# Varying a minibinder against a bacterial RNase H type-1 domain

The target is a bacterial RNase H type-1 domain-containing protein.

Target sequence: MAPDLIIYTDGAARGNPGPAASGFVVFSANNRIYEESKYLEVATNNIAEHTAVLMALEWLQKNFANQRKIIFFNIDSLLVVRQLNGDFKVKSLKILEVVKKSKSLEKELGLDIRFNHIPREENADADTLVNRELDEQLQSLENE

Starting binder sequence: QPAKKKVDIDDLMNFANRYFSKMLRAKRKGASAAALQRIVEEAEEELANFEPLEEEKKESLEFREDFLKALKGLQ

Co-folded model of the target and the binder:
Amino acid sequence: MAPDLIIYTDGAARGNPGPAASGFVVFSANNRIYEESKYLEVATNNIAEHTAVLMALEWLQKNFANQRKIIFFNIDSLLVVRQLNGDFKVKSLKILEVVKKSKSLEKELGLDIRFNHIPREENADADTLVNRELDEQLQSLENE
Amino acid sequence: QPAKKKVDIDDLMNFANRYFSKMLRAKRKGASAAALQRIVEEAEEELANFEPLEEEKKESLEFREDFLKALKGLQ
């Protein structure tokens, strides 16, 4: 069963909490068709990882609403995947707020969305995107 | 005895991901049942050195129980 889209998500923080960013990269038939990153100011890496998923779901809402599509989310955190699937309970209220928004949006979209765990070395595009966002933001702050 | 390290729930989430990754990598490399069990024991030893934040004691205990169950389930 081949997906219509594969979305790689990642989040990172320089410090925990610290300067943080979220990002995702979208592929269709092995072609990169979209990428987006967002500087979060101060957050934890776990908030950043879940925020990246929410950002990608919001992108799907704008671009794929009311379509019968199969979407794979590839995430290099097994914990995040299990939390999204309801197989591991979320204990952080701030993360729970983000997860609730993600699950609500997933339900409204009516897409066939599957969250998959992947090894970290297979998430290089999303990792590079997020670290580039952080490098650019931190360099800008140093130039003040 | 080493001094205990104060950890919050977010530290526990990062810790859990490190051990999940270690277990999955060991399985991909064909590690023996004894080697997989040793990874669980290492996680338990490291957890014993964590001191939860006072206001998170209940949540921390529940997380640790959920984590160990999940880690053992990967064996």

Every structure and outcome here comes from computational prediction, and none has been measured in the lab.

## Step 1: D66M

Q: Will the target be bound less tightly after D66M?

A: Yes, far less tightly, the prediction says. Asp66, on the binder's third helix, rests against the target's Phe88. Methionine might seem a natural partner for an aromatic ring, yet the variant has no reliable modelled placement. Aspartate's charge or short reach may matter, though the ring contact alone does not explain the loss.

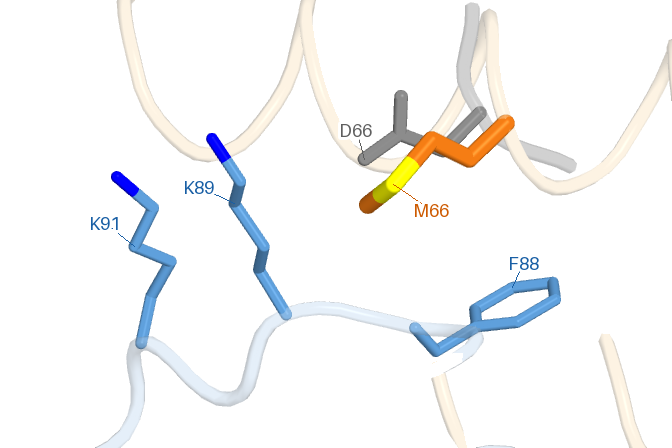
D66M beside the target's Phe88, Lys89 and Lys91, with the old side chain gray, the new one orange and target residues blue. These views use one predicted model apiece and draw its polar contacts as dashes; the discussion ignores those that don't recur across predictions.

## Step 2: D10E/E62N

Q: Does D10E/E62N reduce the binder's affinity for the target?

A: Yes, predicted affinity drops sharply. Asp10, on the binder's first helix, hydrogen-bonds to the target's Asn16, Thr44 and Asn46, while Glu62 on its third helix forms a salt bridge with target Lys91. One change lengthens an acid and the other removes a charge. The resulting complex is uncertain, and either could be responsible.

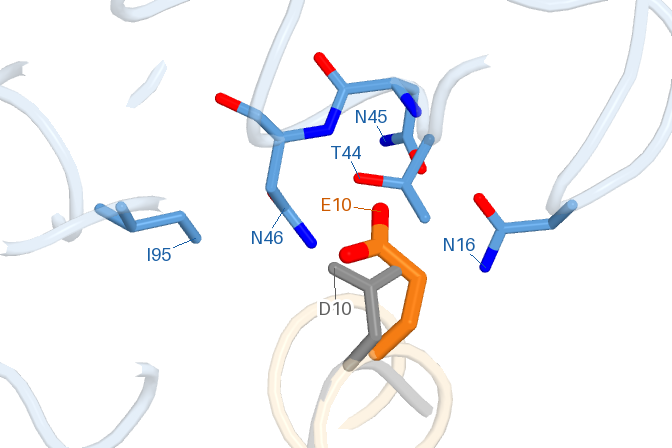
D10E overlaid on the earlier design's pose, near the target's Asn16, Thr44 and Asn46.

## Step 3: F67W

Q: With F67W, is binding to the target tightened or loosened?

A: Loosened, going by the prediction. Phe67, on the binder's third helix, meets the ring of target Phe88. Tryptophan is also aromatic, but its larger double ring may fit poorly here. Without a dependable structure for the variant, that remains an inference.

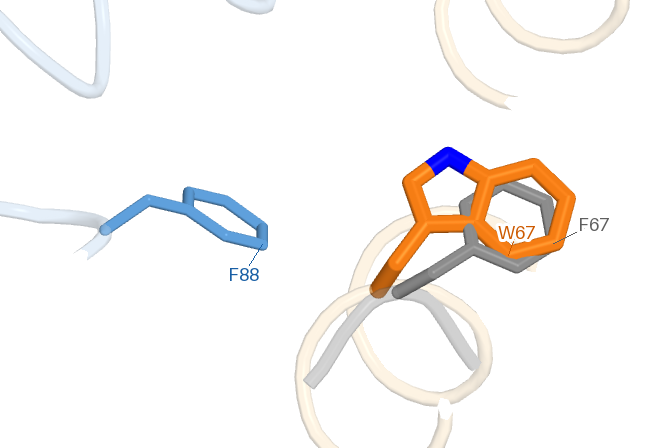
F67W next to the target's Phe88.

## Step 4: N17L

Q: Will the target be held less tightly after N17L?

A: Yes, the modelled hold is much weaker. From the binder's first helix, Asn17 hydrogen-bonds to the target's Ser77 and to the backbone of its Leu79. Leucine is similar in size, but its side chain can make neither bond. That probably leaves polar target groups without a partner, and no convincing complex emerges.

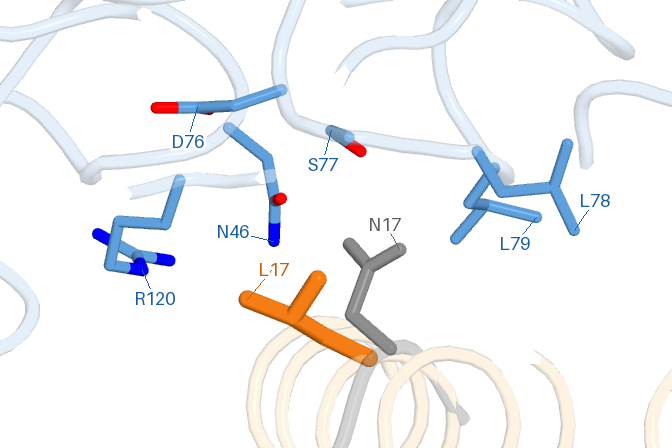
N17L overlaid on the earlier design's pose, by the target's Ser77, Leu78 and Leu79.

## Step 5: D10I

Q: Does D10I lower affinity for the target?

A: Yes, computed affinity falls steeply. Isoleucine cannot reproduce the side-chain hydrogen bonds that binder Asp10 offers the target's Asn16, Thr44 and Asn46, and the binder's placement becomes doubtful. This polar patch seems to suit a small acid much better than a branched hydrocarbon.

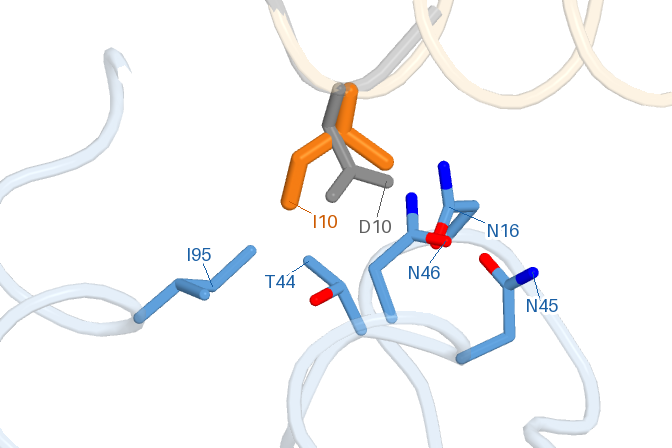
D10I overlaid on the earlier design's pose, among the target's Asn16, Thr44 and Asn46.

## Step 6: N14H/L74F

Q: With N14H/L74F, is binding tightened or loosened?

A: Greatly loosened in the prediction, so the starting design remains the incumbent. The binder's Asn14, on the first helix, hydrogen-bonds to target Asn45 and Asn46, and its Leu74, on the third, touches target Leu78. Both become bulkier rings. Crowding is plausible at either site, but the paired changes and an unresolved pose leave the cause open.

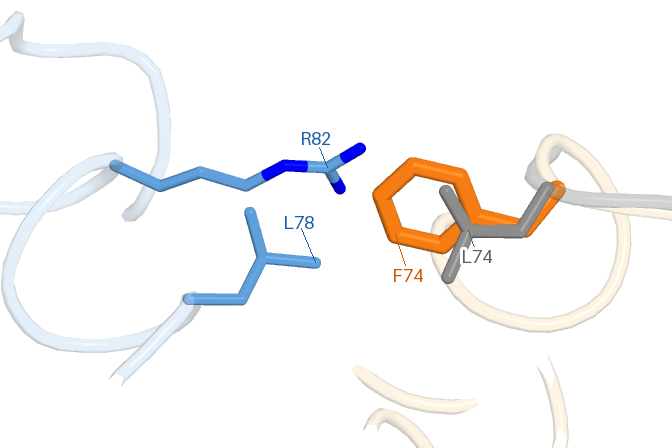
L74F overlaid on the earlier design's pose, near the target's Leu78 and Arg82.

## Step 7: A70M

Q: Will the target be bound less tightly after A70M?

A: No, it is predicted to be bound far more tightly. Ala70, on the binder's third helix, reaches only the target's Phe88. Methionine keeps that contact and extends to target Leu78 and Arg82, so its long, flexible side chain probably fills space that alanine leaves empty. This variant becomes the incumbent.

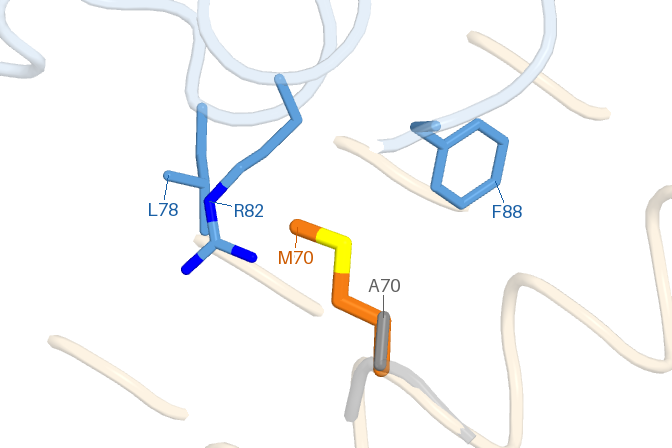
A70M with the target's Leu78, Arg82 and Phe88.

## Step 8: S21D/M70I

Q: Does S21D/M70I reduce the binder's affinity?

A: No, predicted affinity increases, and both changes enter the incumbent. Ser21, on the binder's first helix, has no consistent partner, whereas aspartate forms a salt bridge with target Arg120. Isoleucine at binder position 70 still meets the target's Arg82 and Phe88, trading Leu78 for Asp87.

Contacts shift elsewhere too. Binder Ile9 and Met13 now touch target Leu93, and binder Asp10 exchanges hydrogen bonds to target Asn16 and Thr44 for a salt bridge with Lys94. This step alone cannot divide the credit between the changes.

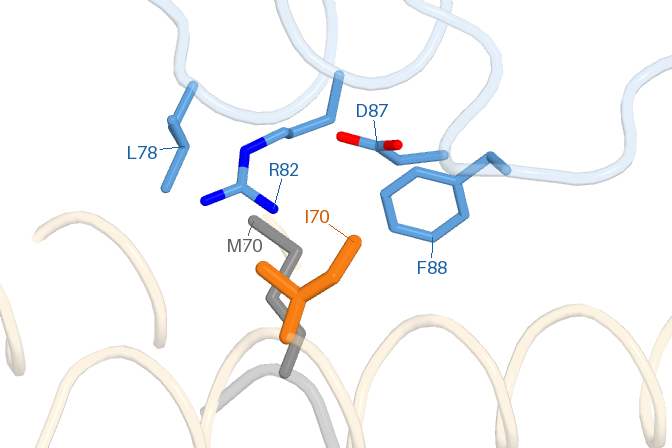
M70I among the target's Leu78, Arg82, Asp87 and Phe88.

## Step 9: L74W

Q: Does L74W tighten or loosen binding?

A: It loosens modelled binding severely. Binder Leu74 makes a nonpolar contact with target Leu78, and with tryptophan there the complex cannot be placed with confidence. The site may have little room for a large ring, which would also fit the earlier variant containing L74F.

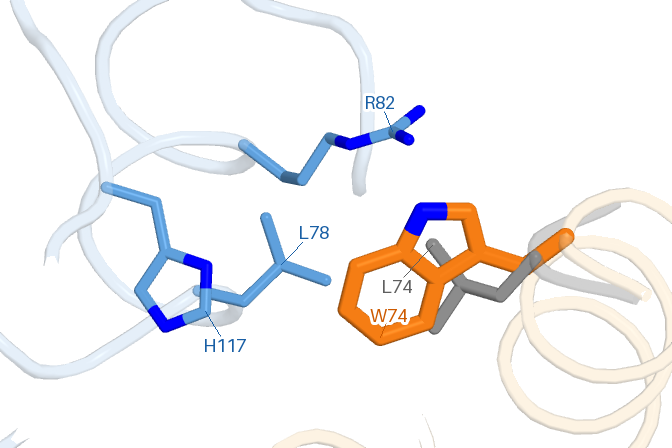
L74W near the target's Leu78, Arg82 and His117.

## Step 10: M13E

Q: Will the target be held less tightly after M13E?

A: No, about equally tightly by prediction, and the incumbent stays. Met13, on the binder's first helix, lies against the target's Asn46, Leu79 and Leu93. Glutamate keeps the first two contacts despite its charge. Its carbon stem may supply enough of the packing that methionine provides.

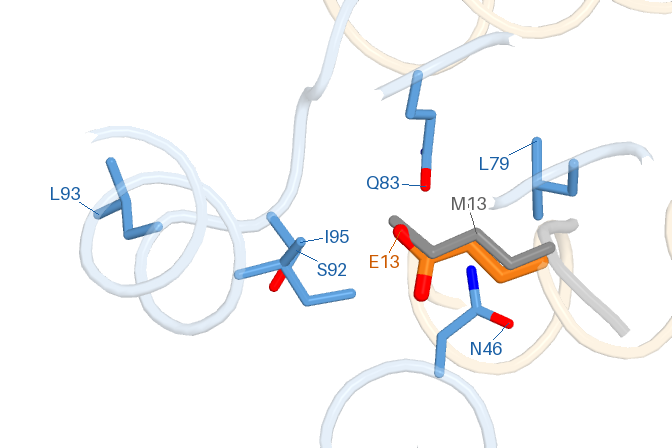
M13E beside the target's Asn46, Leu79 and Leu93.

## Step 11: D66Y

Q: Does D66Y reduce affinity for the target?

A: Yes, expected affinity drops a long way. In the incumbent, binder Asp66 touches target Phe88 and engages target Lys89 through both a backbone hydrogen bond and a salt bridge. Tyrosine retains only the Phe88 contact. Together with D66M, this suggests that a larger, uncharged side chain is a poor substitute for the acid.

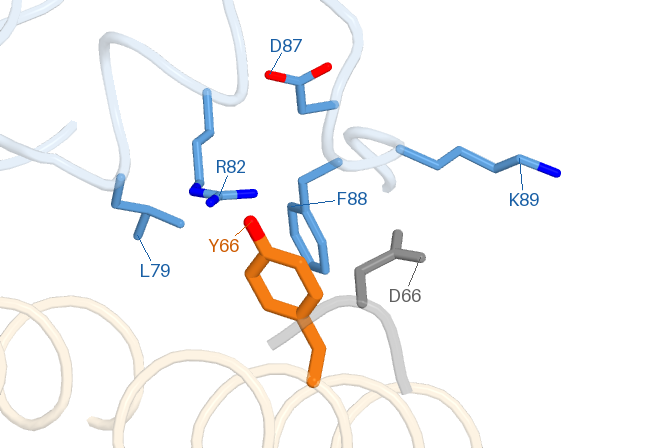
D66Y by the target's Asp87, Phe88 and Lys89.

## Step 12: I9F/D66E

Q: With I9F/D66E, is binding tightened or loosened?

A: Loosened, as modelled. At position 9 of the binder's first helix, phenylalanine contacts the target's Lys91 and Ser92 in place of Leu93. Binder Glu66 still reaches target Phe88 and the Lys89 backbone, but loses the salt bridge. The longer acid may position its charge less well, although the phenylalanine could also account for the decline.

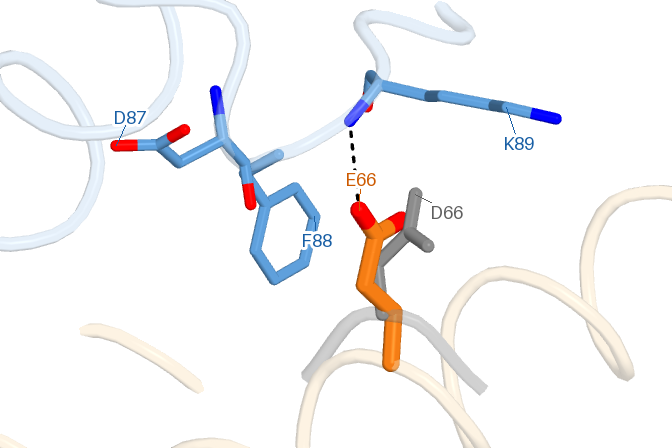
D66E with the target's Asp87, Phe88 and Lys89.

## Step 13: L24E

Q: Will the target be bound less tightly after L24E?

A: Yes, less tightly in the prediction. The incumbent's Leu24, on the first helix, leans on target Leu78. Glutamate instead contacts target His117 and hydrogen-bonds to it. The new bond apparently fails to offset the costs, which may include bringing a charge near a nonpolar surface and disturbing contacts elsewhere.

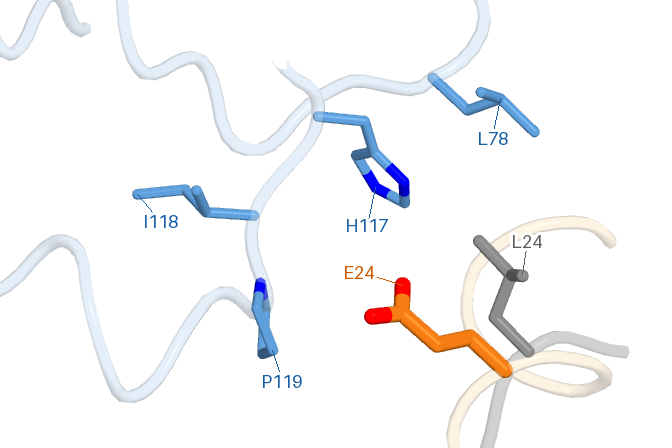
L24E near the target's Leu78, His117 and Pro119.

## Step 14: I70M

Q: Does I70M lower the binder's affinity?

A: No, computed affinity seems steady, so the incumbent keeps Ile70. Methionine regains target Leu78 and gives up Asp87, while both side chains touch the target's Arg82 and Phe88. This variant differs from the step 7 design only by S21D, which points to binder Asp21 as the likely source of the gain in step 8.

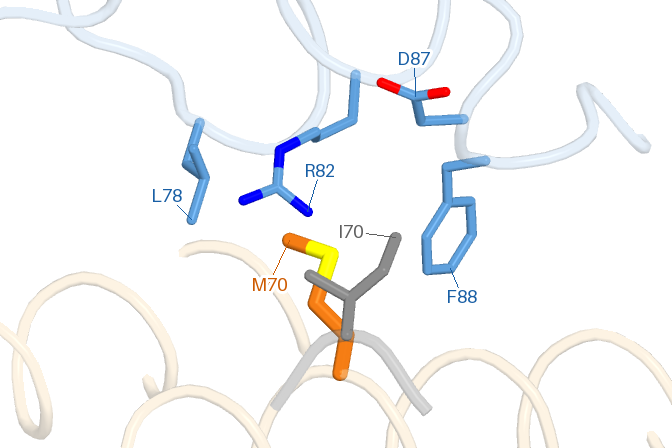
I70M among the target's Leu78, Arg82, Asp87 and Phe88.

## Step 15: M13Y

Q: With M13Y, is binding tightened or loosened?

A: Seemingly neither, according to the prediction, and the incumbent keeps Met13. Tyrosine preserves contact with the target's Asn46 and Leu79, swaps Leu93 for Ile95 and hydrogen-bonds to the backbone of target Lys91. Meanwhile, binder Asp10 loses its salt bridge to target Lys94. Gains and losses may cancel at this apparently tolerant position.

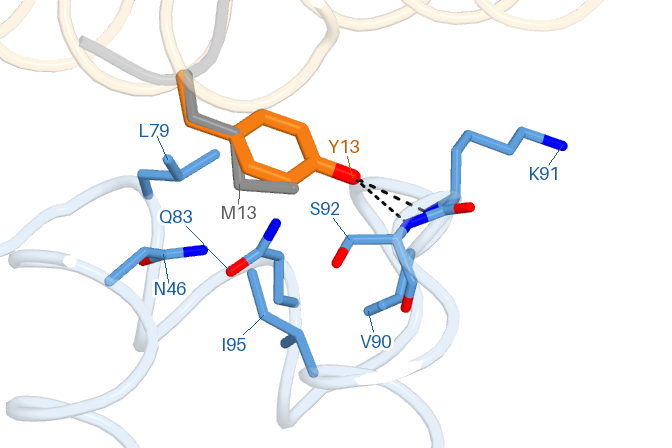
M13Y beside the target's Asn46, Leu79, Lys91 and Ile95.

## Step 16: N17D

Q: Will the target be bound less tightly after N17D?

A: No, tighter binding is predicted, and the change joins the incumbent. Before the change, binder Asn17 hydrogen-bonds to target Ser77 and touches Leu79. Aspartate keeps both interactions and adds hydrogen bonds to the backbone of target Leu78 and Leu79, although binder Leu24 loses touch with Leu78.

These target leucines sit at the start of a helix, where exposed backbone NH groups typically welcome a negatively charged acceptor. Such capping would explain both this gain and the large loss with N17L.

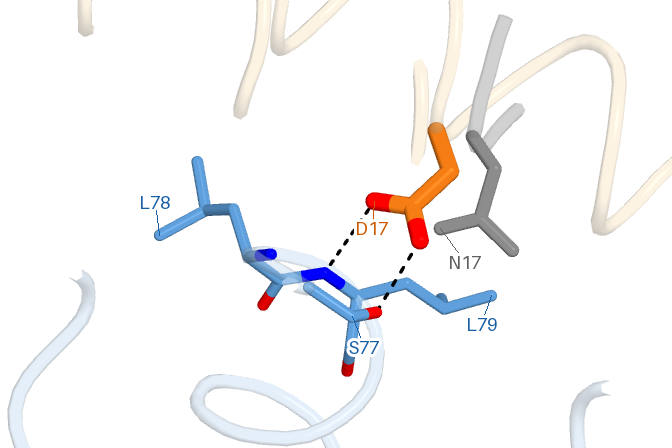
N17D with the target's Ser77, Leu78 and Leu79.

## The resulting design: N17D/S21D/A70I

The best design in the series carries N17D/S21D/A70I relative to the start. It is predicted to bind far more tightly than the starting design, with a confidently modelled interface.

Final binder sequence: QPAKKKVDIDDLMNFADRYFDKMLRAKRKGASAAALQRIVEEAEEELANFEPLEEEKKESLEFREDFLKILKGLQ

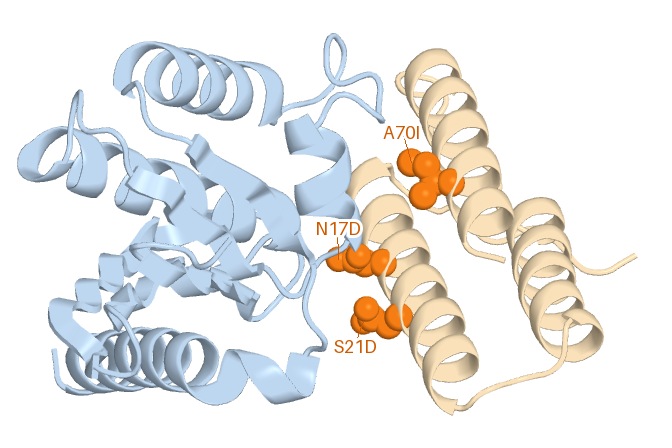
The whole final complex, with the target pale blue, the binder pale orange and the side chains changed by N17D/S21D/A70I as orange spheres.

## What this target wants from a binder

The predictions favor short acids at four binder positions. Asp10 sits by the target's Asn16, Thr44 and Lys94, Asp17 meets its Ser77 and the adjoining helix backbone, Asp21 pairs with its Arg120, and Asp66 engages its Lys89.

They also favor nonpolar cover for the target's Leu78, Leu79 and Phe88, supplied by binder Phe20, Phe63, Ile70 and Leu74, although the two phenylalanines are never varied. Binder position 70 does much better with methionine than alanine, and isoleucine serves about as well as methionine. Position 13 is more forgiving, accepting methionine, glutamate or tyrosine.

On the binder, the predictions argue against hydrophobic replacements at positions 10, 17 and 66, tryptophan at 67 or 74, and glutamate at 24. Lengthening Asp10 or Asp66 to glutamate is also suspect, though each is tried only alongside another change.